The starting design is an antibody Fv modelled against an SB domain-containing protein from Pentapetalae. Its heavy chain lies along a target helix, while its light chain meets the acidic stretch leading into that helix.

Target sequence: MLSEQIGEVANAIKKMSQNQLDVAELYKEVMEIEGFDEATLAHAFDYLVDKERVAKAFIVKSVKLKKLWLEDFLNRRESGY

Starting design: VH: QVQLKESGPGLVAPSQSLSITCTVSGFSLTKNIVNWIRQPPGKGLEWLGMIFLSGNVLYNSALKSRLSITKDNSKSQVFLKMNSLQTDDTARYYCARRYYRSIYGGGFDYWGQGTLVTVSA VL: DIQMTQTTSSLSASLGDRVTISCRASHDVKKFLNWYQQKPDGTLKLLIYYVDNLQSGVPSRFSGSGSGTDYSLTISNLEQEDVATYFCQQSNKSPSTFGGGTKLEIK

Co-folded model of the target and the binder:
């Protein structure tokens, strides 16, 4: 449901430019991360898709570094009351 | 402290539209995700959707064609609209905050008291 | 969708008893399993998240366990205020889904 809705938007954006963020790849890279529930990963994707430079950097990170980025992203939400 | 409160119409005729407002306090909608859940009388809980910090929404696909969730961050309000009501849409409607913790995922840590909506001819 | 089953819909017990409420998922939910208490007036409260982590303000007589598809909530030293309906919820996959609830009464 969330993945389907985001996937549909990603496909439309991908067709617009070959030099822009590959949103379909971003979706795949985010949603495949183990150790997080689907809604958490969807939240991170929603954030990243709007932050092109951060998202491009995210895609090239190792799995370990992607997880660390995600934990930091989530911890910042927790401490930001 | 953290509070959510639903305000809705009570009684609605079939085929009409439902509008419910969730007013939140003690937290910011720019930093927190809000969910909508409903409970038909004597039945269990059904998740309807969630609105992200950005304003983008994930809907329960079974209801997506009839639902609209929006928000106004400055007013601390989240809105649920549902079209084409039927009698089986009678339920208590809740808004709830999704709490994220790193590896623990997200539970709904604070709930509104719920508002009963009856769909009756 | 992942179906959540609470086979016991109603449970009657005495003050001071230890009760266990079961919850079974149709698929592995990877410990993304939460428990909620619904009081008779309809108010809902998170009790336990991620199988066995107690939400702030919840008495320590509540505990959770399980993995894979089988989970349980245990209430020790049952008190009158525990009269409620208890729901499990999986948050692993969308749509998030709930068990049918287990209504607890004190006899």
């Amino acid at each position: 449901m969330l993945s389907e809705q985001i996937g549909e938007v990603a496909n439309a954006i991908k067709k617009m430019s070959q030099n822009q963020l590959d949103v379909a790849e971003l979706y795949k890279e985010v949603m495949e991360i183990e150790g997080f529930d689907e809604a958490t990963l969807a939240h991170a994707f929603d954030y990243l898709v709007d932050k092109e430079r951060v998202a491009k950097a995210f895609i090239v990170k190792s799995v370990k570094l992607k997880k660390l980025w995600l934990e930091d992203f989530l911890n910042r939400r927790e401490s930001g009351y | 402290q953290v509070q959510l409160k639903e305000s809705g119409p009570g009684l609605v005729a079939p085929s009409q539209s439902l509008s419910i407002t969730c007013t939140v306090s003690g937290f910011s909608l720019t930093k927190n995700i809000v969910n909508w859940i409903r409970q038909p009388p004597g039945k269990g809980l059904e998740w309807l959707g969630m609105i992200f910090l950005s304003g983008n929404v994930l809907y329960n696909s079974a209801l997506k064609s009839r639902l609209s969730i929006t928000k106004d961050n400055s007013k601390s309000q989240v809105f649920l609209k549902m079209n084409s009501l039927q009698t089986d849409d009678t339920a208590r409607y809740y808004c709830a905050r999704r709490y994220y913790r790193s590896i623990y995922g997200g539970g709904f840590d604070y709930w509104g008291q719920g508002t009963l909506v009856t769909v009756s001819a | 969708d992942i179906q959540m089953t609470q086979t016991t819909s109603s449970l009657s017990a005495s003050l001071g008893d230890r009760v266990t409420i079961s919850c079974r998922a149709s698929h592995d939910v990877k410990k993304f399993l939460n428990w909620y208490q619904q009081k008779p007036d309809g108010t809902l409260k998170l009790l336990i998240y991620y199988v066995d982590n107690l939400q702030s303000g919840v008495p320590s007589r509540f505990s959770g366990s399980g993995s894979g598809t089988d989970y349980s909530l245990t209430i020790s030293n049952l008190e009158q205020e525990d009269v409620a309906t208890y729901f499990c919820q999986q948050s692993n996959k969308s749509p998030s889904t709930f068990g049918g609830g287990t209504k607890l009464e004190i006899k």

Every structure and every effect on binding described here comes from computation, not experiment. Residues are numbered sequentially along each chain, not by an antibody scheme.

Heavy Ile33, Phe52, Leu53 and Tyr100 gather around target His43, and heavy Ser54 and Asn56 hydrogen-bond to target Asp46. Heavy Arg98 forms a salt bridge with target Asp37. Light Phe32 rests against target Phe36 and Asp37, and the backbones of light Asn92 and Ser94 hydrogen-bond to target Glu38.

## Round 1

With heavy N56S, light N92Y and light S94T, predicted affinity rises. Heavy Ser56 keeps the hydrogen bond to target Asp46, and light Tyr92 keeps the backbone pairing with target Glu38. Light Thr94 adds a side-chain hydrogen bond to that glutamate, a plausible source of the gain, though the swap is not tested alone. All three carry forward.

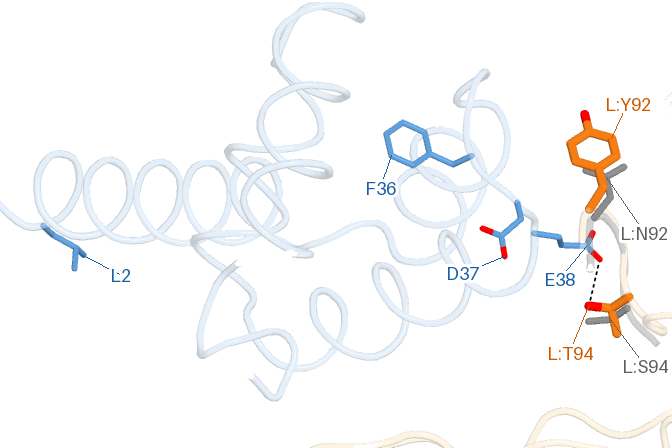
Light N92Y and S94T near target Phe36, Asp37 and Glu38, with old side chains gray, new ones orange and target residues blue. These views use one predicted model apiece and draw its polar contacts as dashes; some don't hold up in repeat predictions, and the text doesn't count them.

## Round 2

Heavy K31S, F52L and R98E with light Y92N are computed to be strongly unfavorable. No reliable pose emerges, so the new contacts are unknown. Heavy Arg98 had bonded to target Asp37 and Thr40, and a glutamate there would probably repel the aspartate.

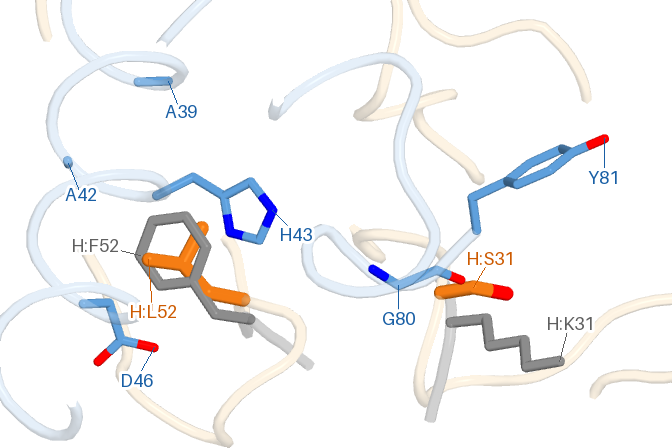
Heavy F52L and K31S laid onto the earlier pose, near target Ala42, His43 and Tyr81.

## Round 3

Combining heavy F52M and S102T with light F32Y and K93A makes predicted binding much weaker. The swaps alter the rings lying against target His43 and Phe36 and remove a lysine beside target Glu38. The variant cannot be placed with confidence, leaving the cause open.

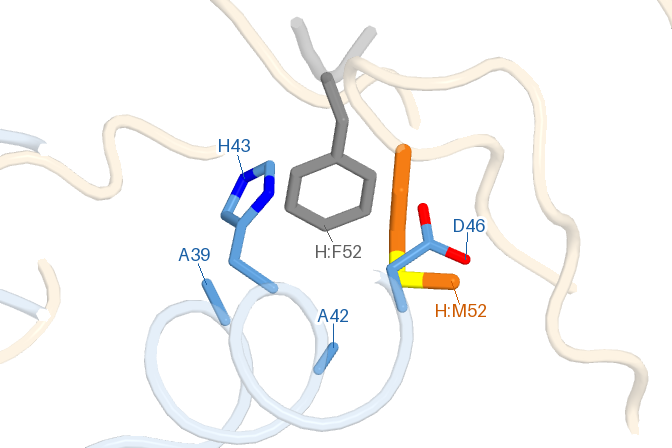
Heavy F52M beside target Ala42, His43 and Asp46.

## Round 4

Heavy S56R and Y100Q join light F32E and S91E, and computed binding goes down sharply. There is no dependable structure, but both new glutamates replace residues next to target Asp37, which suggests charge repulsion.

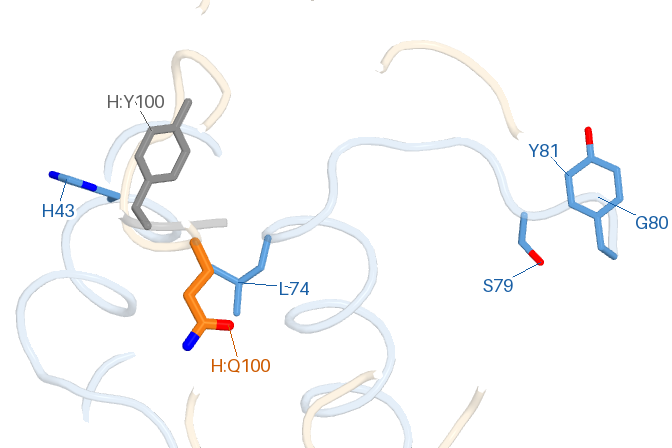
Heavy Y100Q with target His43, Leu74 and Tyr81.

## Round 5

The set of heavy T30I, I33F and F52A and light F32S is predicted to destabilize the complex severely. The pose is unresolved. Two packing rings give way to small side chains while a new ring appears near target His43, so either gaps or crowding could be responsible.

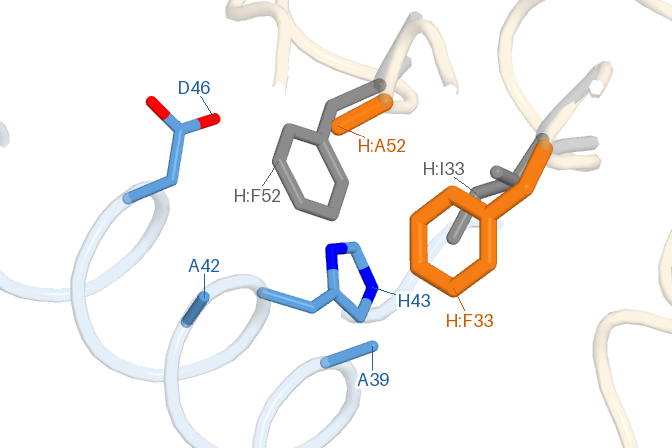
Heavy I33F and F52A overlaid on the earlier pose, by target Ala39, Ala42 and His43.

## Round 6

After heavy S56N, L58R and I103L, predicted affinity falls steeply. Heavy Asn56 restores a starting residue, Arg58 puts a charge where leucine grazed target Ala42, and Leu103 reshapes a side chain that met target Phe36. Without a trustworthy pose, these contacts do not explain the loss.

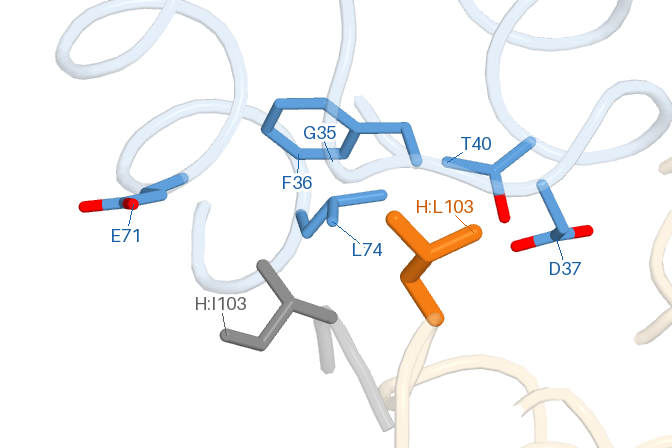
Heavy I103L placed on the earlier pose, near target Phe36, Glu71 and Leu74.

## Round 7

Heavy F52L, Y100L and R101D plus light Y92N give weaker predicted binding. Heavy Leu100 still meets target His43, but heavy Leu52 and Ile33 lose it, and heavy Asp101 finds no steady partner. Light Asn92 retains its backbone bond. Thinner packing or an extra acid facing an acidic target may contribute. The round 1 variant remains the best design so far.

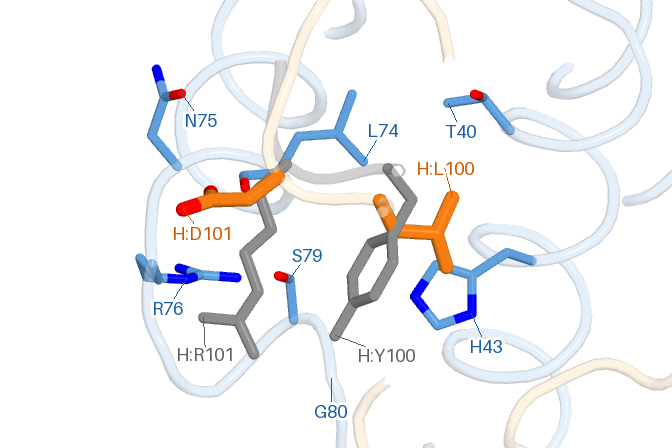
Heavy Y100L and R101D with target His43, Leu74 and Asn75.

## Round 8

Heavy F52L and L53P plus light F32H give stronger predicted binding. Heavy Leu52 sits against target Ala42, and heavy Pro53 against target His43. Light His32 hydrogen-bonds to the backbone of target Gly35, which a phenylalanine ring cannot do, and light Tyr92 gains packing against target Phe36 and Asp37.

Heavy Leu52 and Ile33 lose target His43 here too, so that loss alone is unlikely to explain round 7. All three swaps are kept.

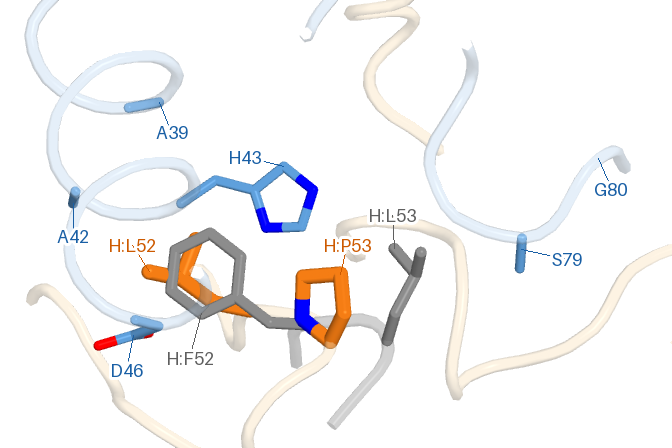
Heavy F52L and L53P beside target Ala42, His43 and Asp46.

## Round 9

Swapping in heavy I33P, L52F and Y100W is computed to be highly unfavorable. No convincing pose is found. Proline may distort the first heavy loop, or tryptophan may be too bulky where tyrosine met target His43.

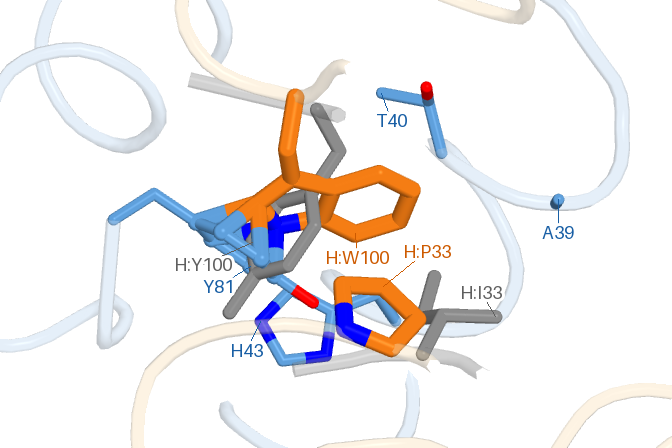
Heavy Y100W and I33P near target Thr40, His43 and Tyr81.

## Round 10

With heavy K31S, L58I and R101D and light Y92R, predicted binding is far weaker. The heavy positions had only glancing contacts, whereas light Tyr92 lay against target Phe36 and Asp37. Losing that ring may matter, but the new arrangement is too uncertain to tell.

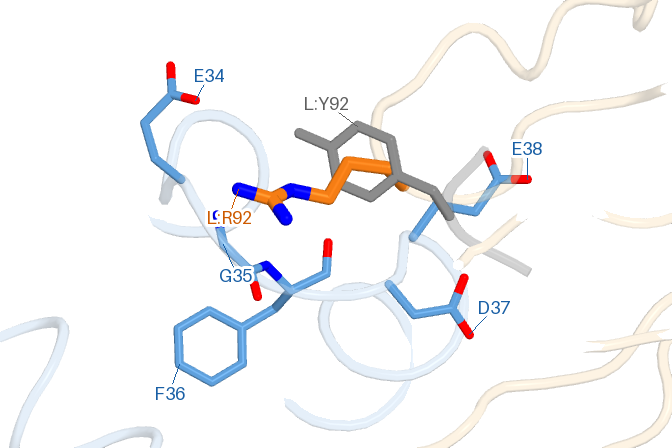
Light Y92R alongside target Glu34 through Glu38.

## Round 11

Heavy L52V, P53S and L58P, together with light K93T, send computed binding down a long way. The complex takes no definite pose. Three swaps in one heavy loop, removing one proline and adding another, could disturb its fit against target Ala42 and His43.

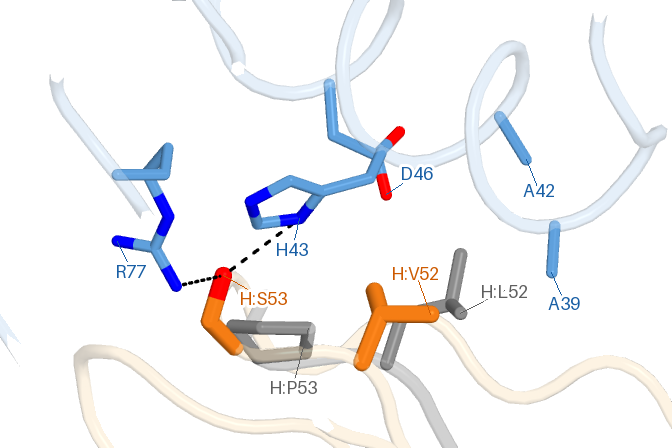
Heavy L52V and P53S by target Ala42, His43 and Asp46.

## Round 12

Heavy S54R, Y100F, R101L and Y104H are predicted to stabilize the complex. Heavy Arg54 gives up serine's hydrogen bond to target Asp46, but lies along Asp46 and Tyr47 and reaches target Asp50 for a salt bridge. Its length and charge seem well suited to this acidic helix face.

Heavy Phe100 keeps target His43 and adds Thr40. Heavy Leu101 only brushes the target, and heavy His104 has no steady contact. The four swaps share the credit and pass into the best design so far.

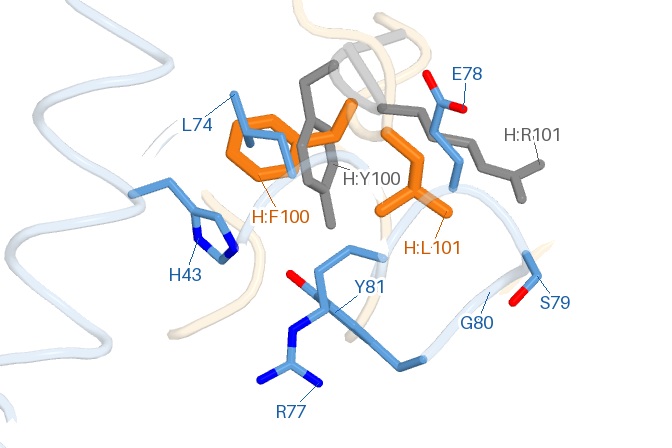
Heavy Y100F and R101L with target His43, Arg77 and Glu78.

## Round 13

On adding heavy T30V, K31E and S56F, predicted affinity falls sharply. Heavy Phe56 reaches target Tyr27, Ala42 and Phe45 but cannot hydrogen-bond to Asp46. Heavy Glu31 loses lysine's contact with target Gly80, and light His32 loses its bond to target Gly35. The added nonpolar packing apparently fails to compensate.

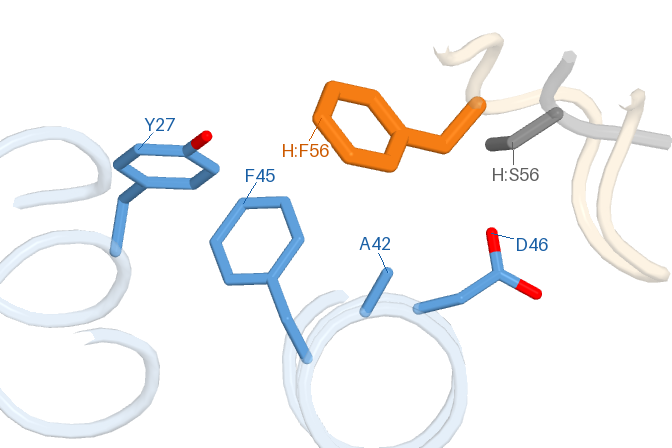
Heavy S56F among target Tyr27, Ala42, Phe45 and Asp46.

## Round 14

Heavy R54E, S56T and F100K with light Y92W are computed to be very unfavorable. Heavy Glu54 loses the salt bridge to target Asp50 and sets a like charge beside Asp46, while heavy Lys100 leaves target Thr40 and His43. Both are likely costs. Heavy Thr56 keeps its hydrogen bond, and light Trp92 extends to target Gly35 as light His32 loses its bond there.

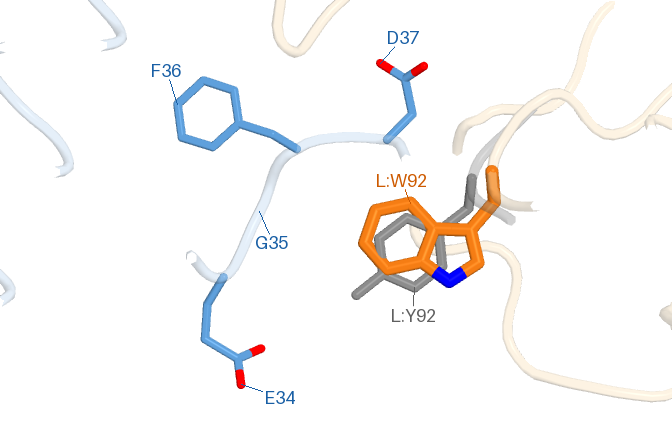
Light Y92W near target Gly35, Phe36 and Asp37.

## Round 15

Heavy K31I, L58K and R98N leave predicted binding much weaker. Heavy Ile31 still meets target Gly80, and heavy Lys58 gains a hydrogen bond to target Tyr27. The short, neutral heavy Asn98, however, loses the bonds to target Asp37 and Thr40. This points to the arginine, as round 2 does, although neither round isolates it.

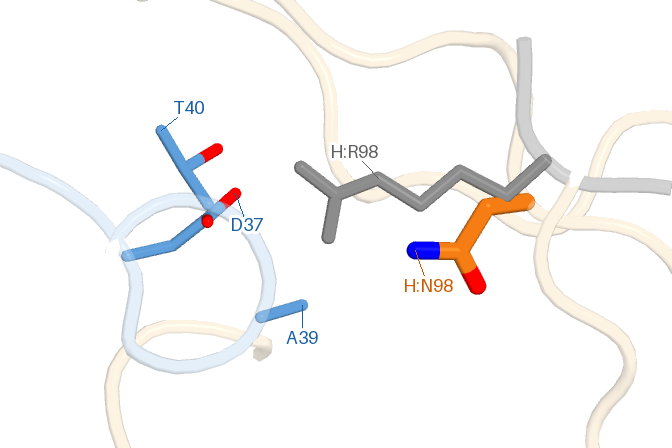
Heavy R98N with target Asp37, Ala39 and Thr40.

## Round 16

When heavy S56Q and L101Y accompany light Y92A, computed binding goes down steeply. Heavy Tyr101 gains a hydrogen bond to target Arg77 and lies against Arg77 and Glu78. Meanwhile, heavy Gln56 loses the hydrogen bond to target Asp46, and light Ala92 keeps its backbone bond but sheds the packing on target Phe36 and Asp37. These losses seem to outweigh the gain at the rim.

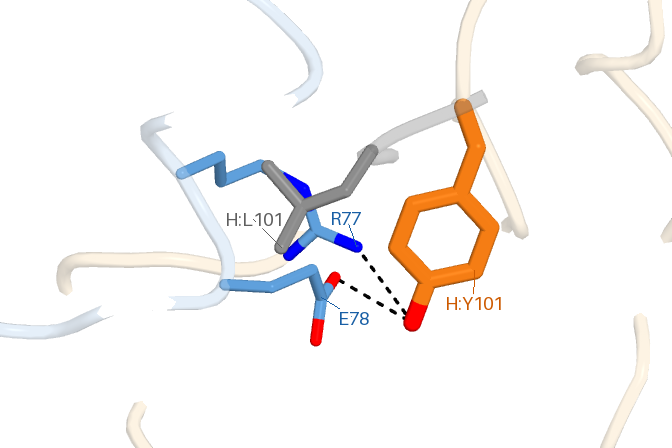
Heavy L101Y by target Arg77 and Glu78, with the old binder laid onto the new pose.

## The resulting design

The round 12 variant is the best overall, with far stronger predicted binding than the start and a moderately confident modelled interface. It carries heavy F52L, L53P, S54R, N56S, Y100F, R101L and Y104H, and light F32H, N92Y and S94T.

Final design: VH: QVQLKESGPGLVAPSQSLSITCTVSGFSLTKNIVNWIRQPPGKGLEWLGMILPRGSVLYNSALKSRLSITKDNSKSQVFLKMNSLQTDDTARYYCARRYFLSIHGGGFDYWGQGTLVTVSA VL: DIQMTQTTSSLSASLGDRVTISCRASHDVKKHLNWYQQKPDGTLKLLIYYVDNLQSGVPSRFSGSGSGTDYSLTISNLEQEDVATYFCQQSYKTPSTFGGGTKLEIK

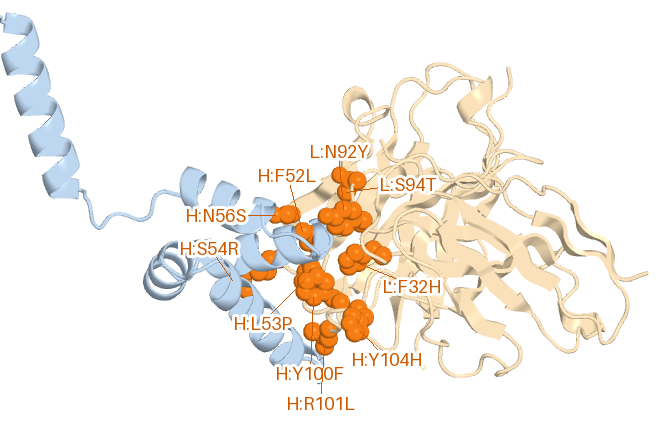
The whole final complex, with the target pale blue, the binder pale orange and side chains that differ from the start as orange spheres.

## What this target wants

The predictions favor long, positive side chains aimed at particular acids: heavy Arg98 at target Asp37 and heavy Arg54 at target Asp50. Between them, they favor nonpolar packing from heavy Met50, Leu52, Pro53 and Phe100 over target Ala39, Thr40, Ala42 and His43, with a small hydrogen-bond donor at heavy position 56 for target Asp46.

On the light chain, the favored pattern is a polar ring at position 32 for the target Gly35 backbone, an aromatic at 92 against target Phe36 and Asp37, and threonine at 94 for target Glu38. Light Lys30 adds a salt bridge to target Glu34.

Because the swaps come in groups, each preference is an inference. With that caution, the predictions argue against placing acids near target Asp37, Asp46 or Asp50, putting glutamine or lysine at heavy position 100, and trading central polar bonds for new contacts at the edge.